The target is a Nudix hydrolase domain-containing protein, from a family whose members typically cleave nucleoside diphosphate derivatives. The binding site spans a helix, the loops on either side of it, the edge of a strand and a further stretch of loop. The binder is a helical miniprotein of 68 residues.

Target sequence: MKIIVTGGAIIRDKLGRILMQRRSDYGDWGLPGGGMEAGESIEETMIREVFEETGLLVKQHELYSVYSGSRMKYRYPDGNEVVFVMFIFHAEADLEGRIAEDDRTLIYNDVNQESLTLEFKFLEEIVIEDVSSVQRPVFEDLKRGLRSEADKAEQL

Starting binder sequence: MSFSKPTYSQVGDVLMMIKNGKVDLREYAKTPEGRELLKMLIEILERQGFLRRPRVKQYYEEAKELLQ

A model of the two together, with the target as the first chain:
């Protein structure tokens, strides 16, 4: 069983929405990111995959969390099983000129990515069941933090 | 005006054109603004690990030569 190390990014816009991607052929949502290549640090992996999938060049980043263990097991349709070790970063990118007129869609015109949807979504709008199974813990954690922040804002 | 710094968005656009093989860096070297953009591109490529891509490395070497 192969272990795959991945790097992904939480990228927020000025409204605090999270950049989400969806491949039309899979139908689920997820964070931009992908697998480590030989010779990369995990930060370099995240930066490269974000650029390749979104066209955004990461300016700053900070580790958010690492996800590992049996809950990161994934079985491909051909029966092959892998286990992910998933590094998730907060990442900042320059979004000037990159938001479409709908004030939601990230502009990225790579012809090889026509099936990829890139949208900024409020955390509250993200339905966990629509997220790729291995990334669901990230959004469970983010939603837990959101409830904590709301509780603090209500106290004087 | 000559001290305006390029943005990451501008550098990202050039890097995407480099990835696709659809840019002539000599056009950037003709102006002070273009030369500043090439300097920032070089710094980012050295720091962020993009040079593993052969086409990116080729353009990186060209950019360094143009700025000499």

On the target, the site combines the nonpolar Ile47, Phe51 and Leu57 with charged residues such as Glu44, Glu52, Asp94 and Arg98. The binder meets it with its first helix, its third helix and the loop that follows. All structures and binding effects described here are computed, not measured. Each variant carries one substitution and is compared with the template, the best design up to that point.

## Lysine at position 52

With lysine in place of the binder's Arg52, the predicted grip on the target loosens. From its loop, the arginine forms a salt bridge with target Glu44, lies against Glu40 and hydrogen bonds to the backbone of Gly39. Lysine keeps the salt bridge and touches Gly39, but gives up the hydrogen bond and the Glu40 contact. Positive charge alone seems not to replace the broad guanidinium group.

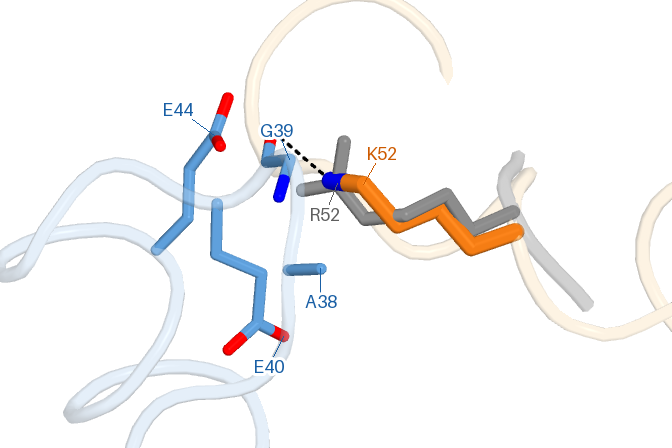
Lysine in place of binder Arg52 near target Gly39, Glu40 and Glu44, with the old side chain in gray, the new one in orange and target residues in blue. Throughout, dashed lines are the polar contacts of just the one model drawn; a bond that most other predictions lack is treated as absent in the text.

## Asparagine at position 8

For asparagine in place of Tyr8, in the binder's first helix, the prediction is that binding falls sharply. Tyrosine rests against target Leu57, Val58 and Lys59. Asparagine still reaches Leu57 and Lys59, and adds a hydrogen bond to the Leu57 backbone, but loses Val58. A small amide apparently cannot make up for the surface an aromatic ring covers.

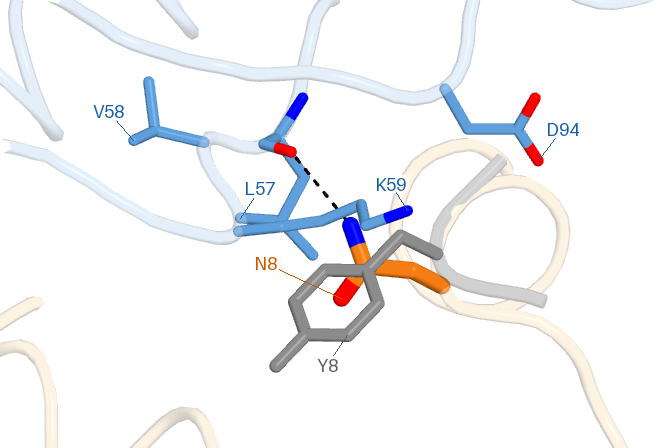
Asparagine in place of binder Tyr8, beside target Leu57, Val58 and Lys59.

## Asparagine at position 52

Introduced into the template, asparagine in place of Arg52 impairs predicted binding. This short, neutral side chain only grazes target Ala38, Gly39 and Glu40. Both the Glu44 salt bridge and the Gly39 hydrogen bond disappear, suggesting that this acidic patch calls for reach as well as charge.

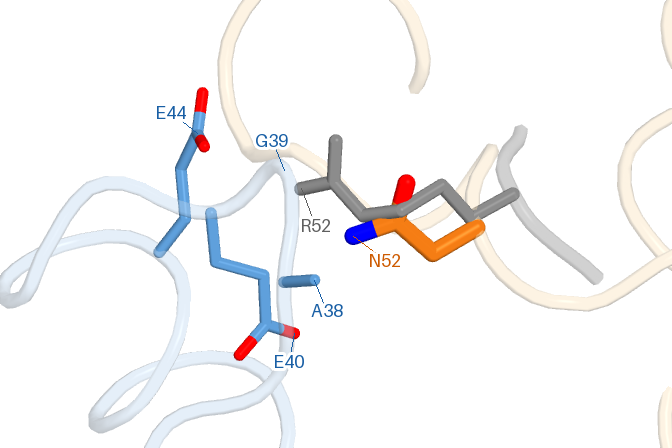
Asparagine in place of binder Arg52, with target Ala38, Gly39, Glu40 and Glu44.

## Alanine at position 8

The binder with alanine in place of Tyr8 is predicted to fall far short of the template. Its position on the target is too uncertain for new contacts to be described. A methyl group could hardly cover target Leu57, Val58 and Lys59 as the ring does, so the tyrosine probably helps to anchor the first helix.

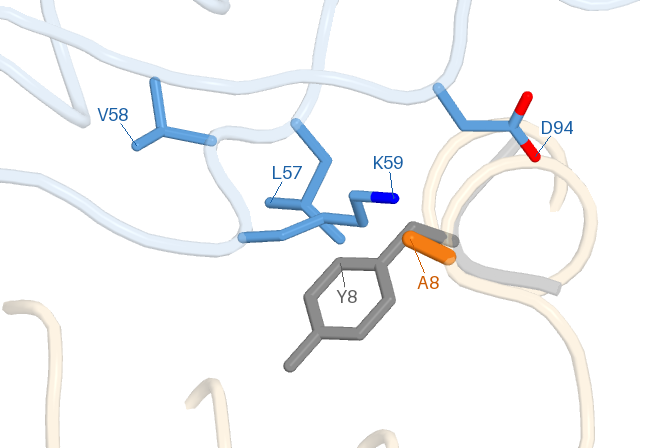
Alanine in place of binder Tyr8, shown with target Leu57, Val58 and Lys59.

## Alanine at position 12

If alanine is put in place of Gly12, the binder is expected to bind better. Glycine, in the first helix, makes only glancing contact with target Phe51, Leu57 and Arg98, whereas alanine settles against Leu57. The methyl group plausibly fills a small gap, and alanine also favors a helix more than glycine does. Although binder Tyr8 loses its contact with target Val58, this variant becomes the template.

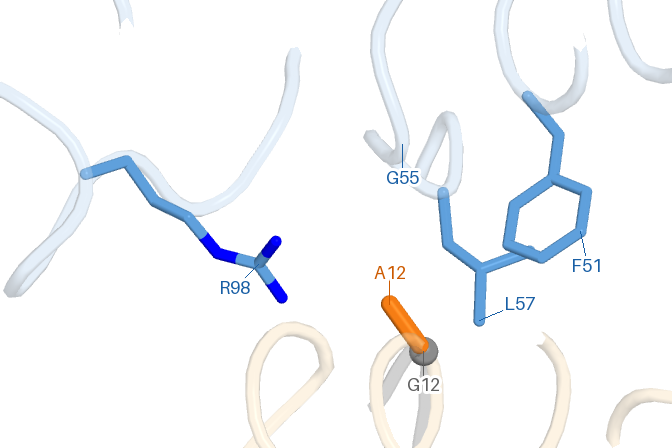
Alanine in place of binder Gly12, among target Phe51, Gly55, Leu57 and Arg98.

## Histidine at position 52

Histidine in place of Arg52 has an unfavorable effect on computed binding. The ring keeps contact with target Glu40, but neither the Glu44 salt bridge nor the Gly39 hydrogen bond survives. Histidine is shorter than arginine and mostly uncharged at neutral pH. Like lysine and asparagine, it supplies only part of what arginine offers, which may explain why all three fare worse.

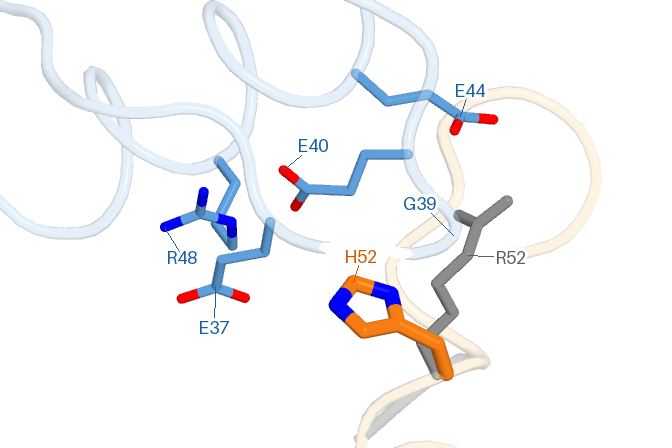
Histidine in place of binder Arg52, near target Gly39, Glu40 and Glu44.

## Isoleucine at position 15

With isoleucine in place of Leu15, the binder's modelled hold weakens. Both side chains reach from the first helix to target Phe51, and isoleucine also touches Leu57. Elsewhere, binder Lys19 trades its salt bridge with target Asp110 for one with Glu52 and a contact with Phe51, while binder Phe50 loses target Arg48. These mixed changes give no clear explanation, though isoleucine's branch next to the backbone may fit the helix less well.

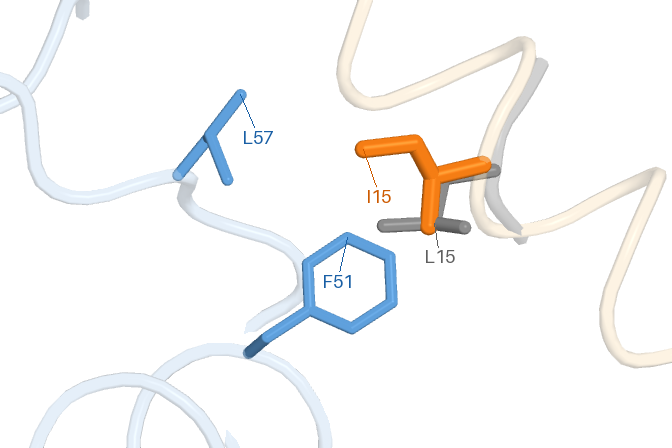
Isoleucine in place of binder Leu15, beside target Phe51 and Leu57.

## Arginine at position 8

The prediction for arginine in place of Tyr8 is a steep drop in binding. In the current template, tyrosine leans on target Lys59. Arginine keeps that contact and adds a hydrogen bond to the Val58 backbone, but neighboring binder Ser9 loses its backbone hydrogen bond and packing with target Asp94. A positive charge beside Lys59 may be unwelcome, yet the feature shared with asparagine and alanine is the missing ring.

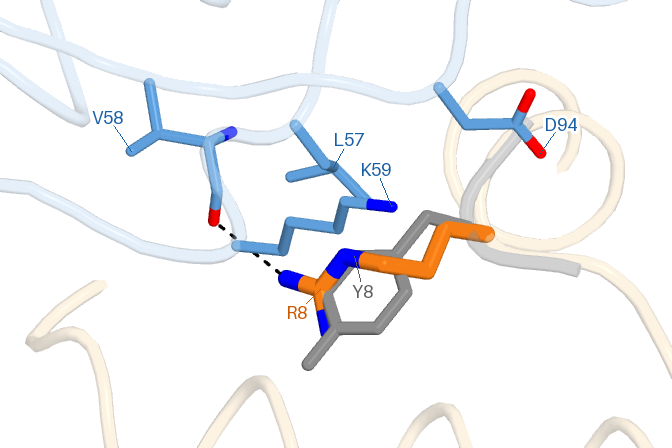
Arginine in place of binder Tyr8, with target Leu57, Val58, Lys59 and Asp94.

## Leucine at position 16

Placed in the template, leucine in place of Met16 leaves predicted binding about the same. Methionine extends from the first helix to target Phe51, Tyr108 and Asp110. Leucine keeps the latter two and loses Phe51, while binder Asn20 gains a hydrogen bond to Asp110. The loss and gain may offset each other, and the template retains methionine.

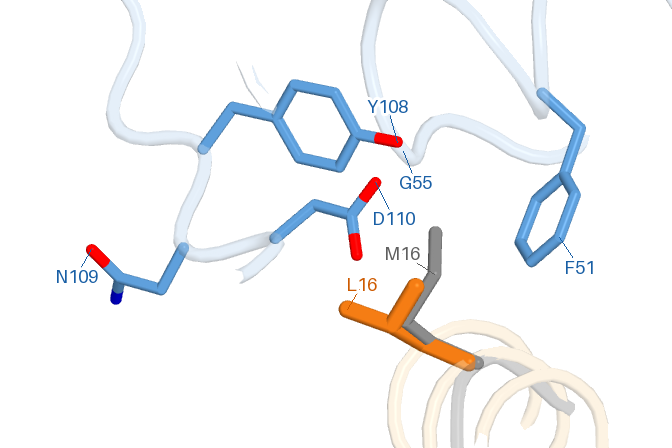
Leucine in place of binder Met16, near target Phe51, Tyr108 and Asp110.

## Glutamine at position 9

The variant with glutamine in place of Ser9 underperforms the template by a wide predicted margin. Serine, in the first helix, makes backbone hydrogen bonds with target Asp94 and Arg98, and a further hydrogen bond with Arg98. Glutamine touches both residues and keeps the bond to Asp94, but no longer hydrogen bonds to Arg98. The longer side chain probably disturbs a close polar fit that suits a small hydroxyl group.

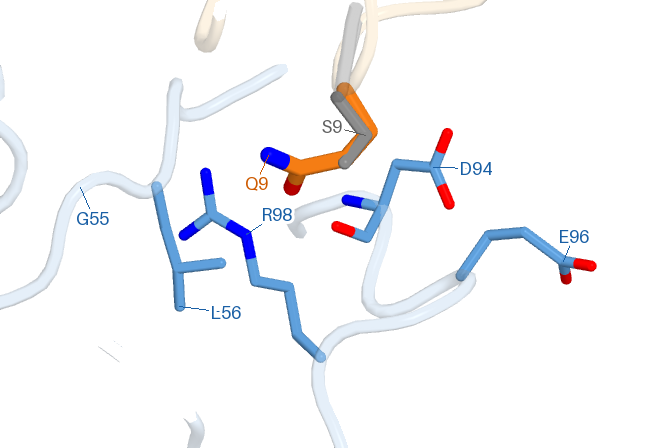
Glutamine in place of binder Ser9, with target Asp94, Glu96 and Arg98.

## Valine at position 44

If valine stands in place of the binder's Ile44, binding is expected to be worse. Either residue contacts target Leu57 from the third helix, so a change of partner does not account for the result. Valine is one carbon smaller and may simply fill the space against Leu57 less snugly.

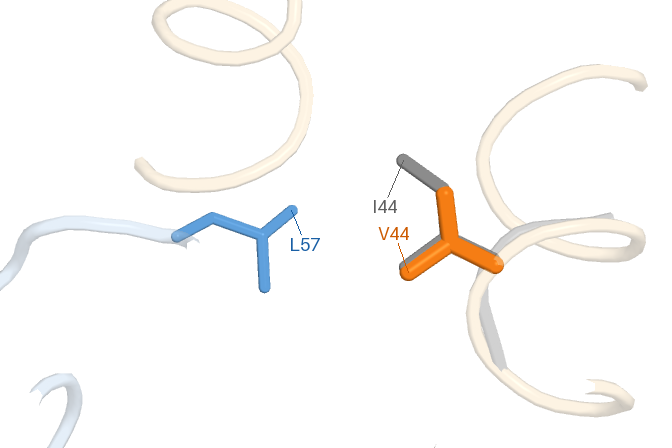
Valine in place of binder Ile44, next to target Leu57.

## Valine at position 49

The computed effect of valine in place of Gly49 is unfavorable for binding. Glycine, in the loop after the third helix, merely brushes target Glu44. Valine presses against target Glu44 and Arg48, but binder Gln48 loses its contact with target Ile47. A branched, nonpolar group is a poor partner for charged residues, and it may also deny the loop a shape that glycine allows.

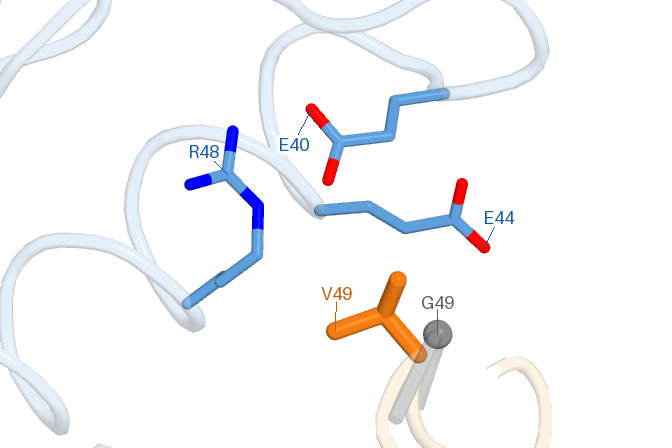
Valine in place of binder Gly49, near target Glu40, Glu44 and Arg48.

## Tyrosine at position 19

With tyrosine in place of Lys19, the predicted grip on the target tightens. Lysine, in the first helix, forms a salt bridge with target Asp110. Tyrosine instead lies against target Phe51 and Glu52 and hydrogen bonds to Glu52. The ring extends the nonpolar contact while its hydroxyl suits a carboxylate, a combination that appears to be worth more than the salt bridge. This variant, which also carries Ala12, becomes the template.

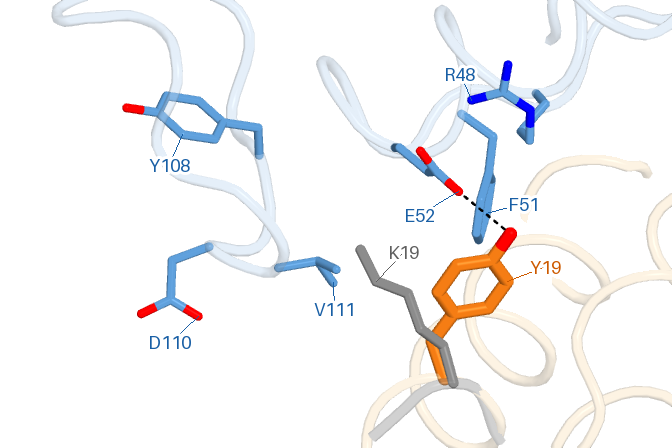
Tyrosine in place of binder Lys19, with target Phe51, Glu52 and Asp110.

## Leucine at position 12

For leucine in place of Ala12, predicted binding is down heavily. Alanine sits directly against target Leu57, whereas the leucine variant has no reliable placement on the target from which to read contacts. The likely cause is crowding: a gap that accepts a methyl group need not hold three more carbons.

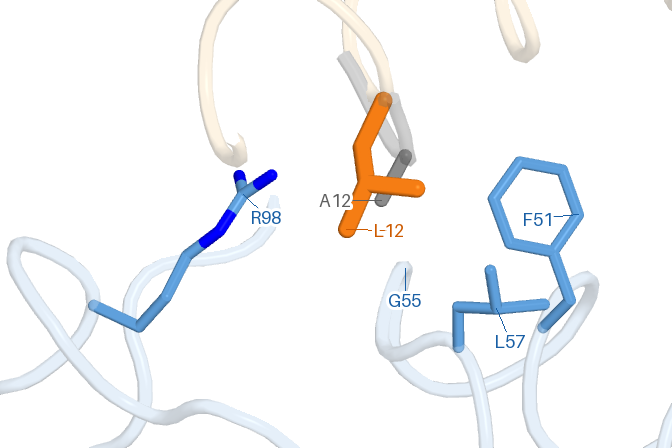
Leucine in place of binder Ala12, shown with target Phe51, Gly55, Leu57 and Arg98.

## Tyrosine at position 12

Substituted into the template, tyrosine in place of Ala12 severely impairs modelled binding. Again the arrangement of the complex is uncertain, so what replaces alanine's contact with target Leu57 is unknown. Across this position, alanine improves on glycine while both bulky residues fare much worse, a pattern consistent with a tight limit on size.

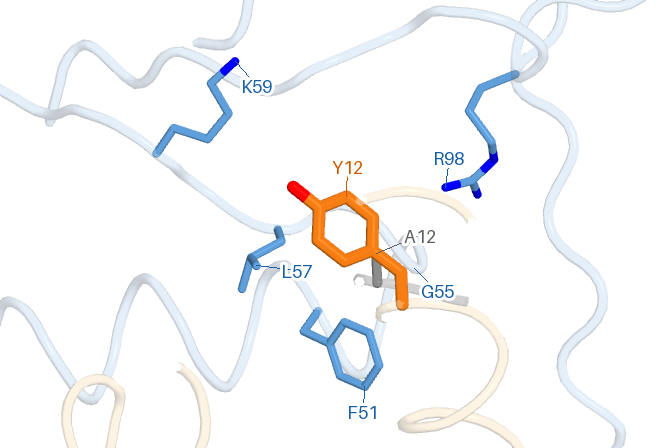
Tyrosine in place of binder Ala12, shown with target Phe51, Leu57, Lys59 and Arg98.

## Serine at position 47

The binder with serine in place of Arg47 roughly matches the template in predicted binding. Neither residue makes lasting contact with the target from this position in the third helix. The arginine's length and charge therefore seem to contribute little to the interface, and the substitution is not carried forward.

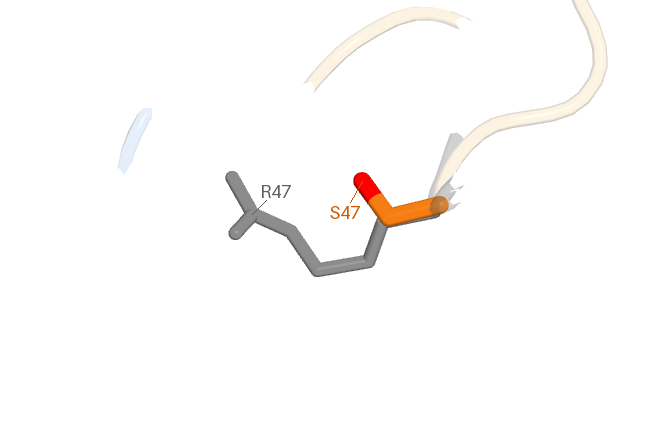
Serine in place of binder Arg47, with no target residue close enough to be drawn.

## Valine at position 45

If valine is put in place of Leu45, the binder is predicted to bind the target better. Neither side chain has a persistent target contact, so the contacts do not explain the gain. The smaller residue might adjust how the third helix sits within the binder, but that is conjecture. This variant becomes the template.

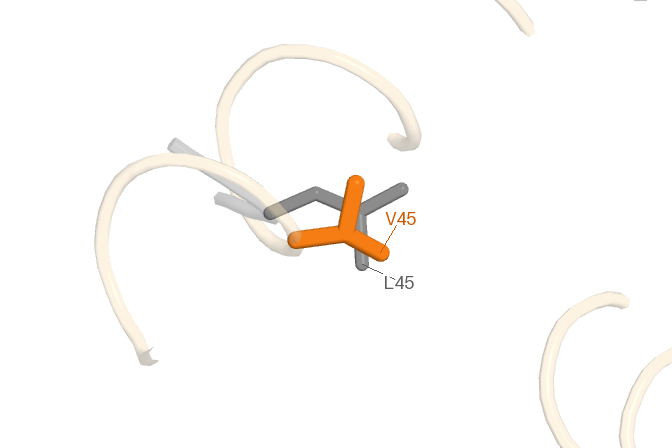
Valine in place of binder Leu45, with no target residue near enough to be shown.

## The resulting design

The best design overall carries alanine in place of Gly12, tyrosine in place of Lys19 and valine in place of Leu45. It is predicted to bind far better than the starting binder, and its interface is modelled with confidence.

Final binder sequence: MSFSKPTYSQVADVLMMIYNGKVDLREYAKTPEGRELLKMLIEIVERQGFLRRPRVKQYYEEAKELLQ

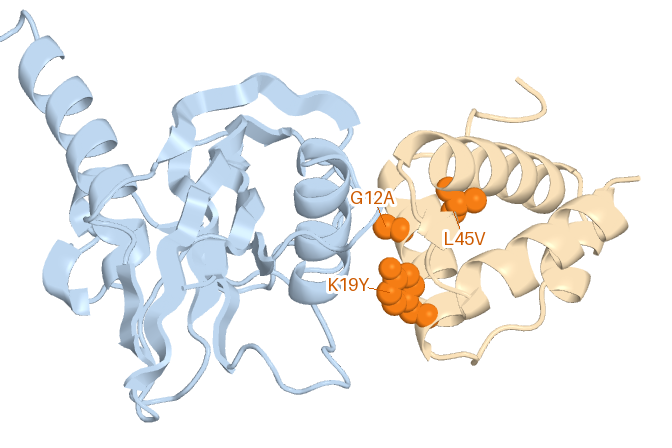
The whole final complex, with the target in pale blue, the binder in pale orange and the side chains that differ from the start as orange spheres.

## What the target asks of a binder

The predictions favor close nonpolar coverage of target Phe51 and Leu57. On the binder, this means a small alanine at position 12, leucine over isoleucine at 15 and isoleucine over valine at 44, with methionine or leucine serving about equally at 16. Tyrosine is favored at either side of this patch: at 8, along target Leu57, Val58 and Lys59, and at 19, against target Phe51 and Glu52.

The polar contacts appear to depend on precise fit. The predictions prefer serine at binder position 9, bonded to target Asp94 and Arg98, and arginine at 52, spanning target Gly39, Glu40 and Glu44. Binder Val11, Gln48 and Phe50 also cover nonpolar surface, and binder Asp13 and Arg53 form salt bridges, but their importance is untested. Away from the interface, valine is favored at 45, and position 47 tolerates serine.

The substitutions predicted to cost most are those that remove the ring at position 8, lengthen the side chain at 9 or add bulk at 12. Replacing Arg52 or putting valine at the loop's Gly49 is also disfavored. An added contact or hydrogen bond is no guarantee of better predicted binding when it comes at the expense of the existing fit.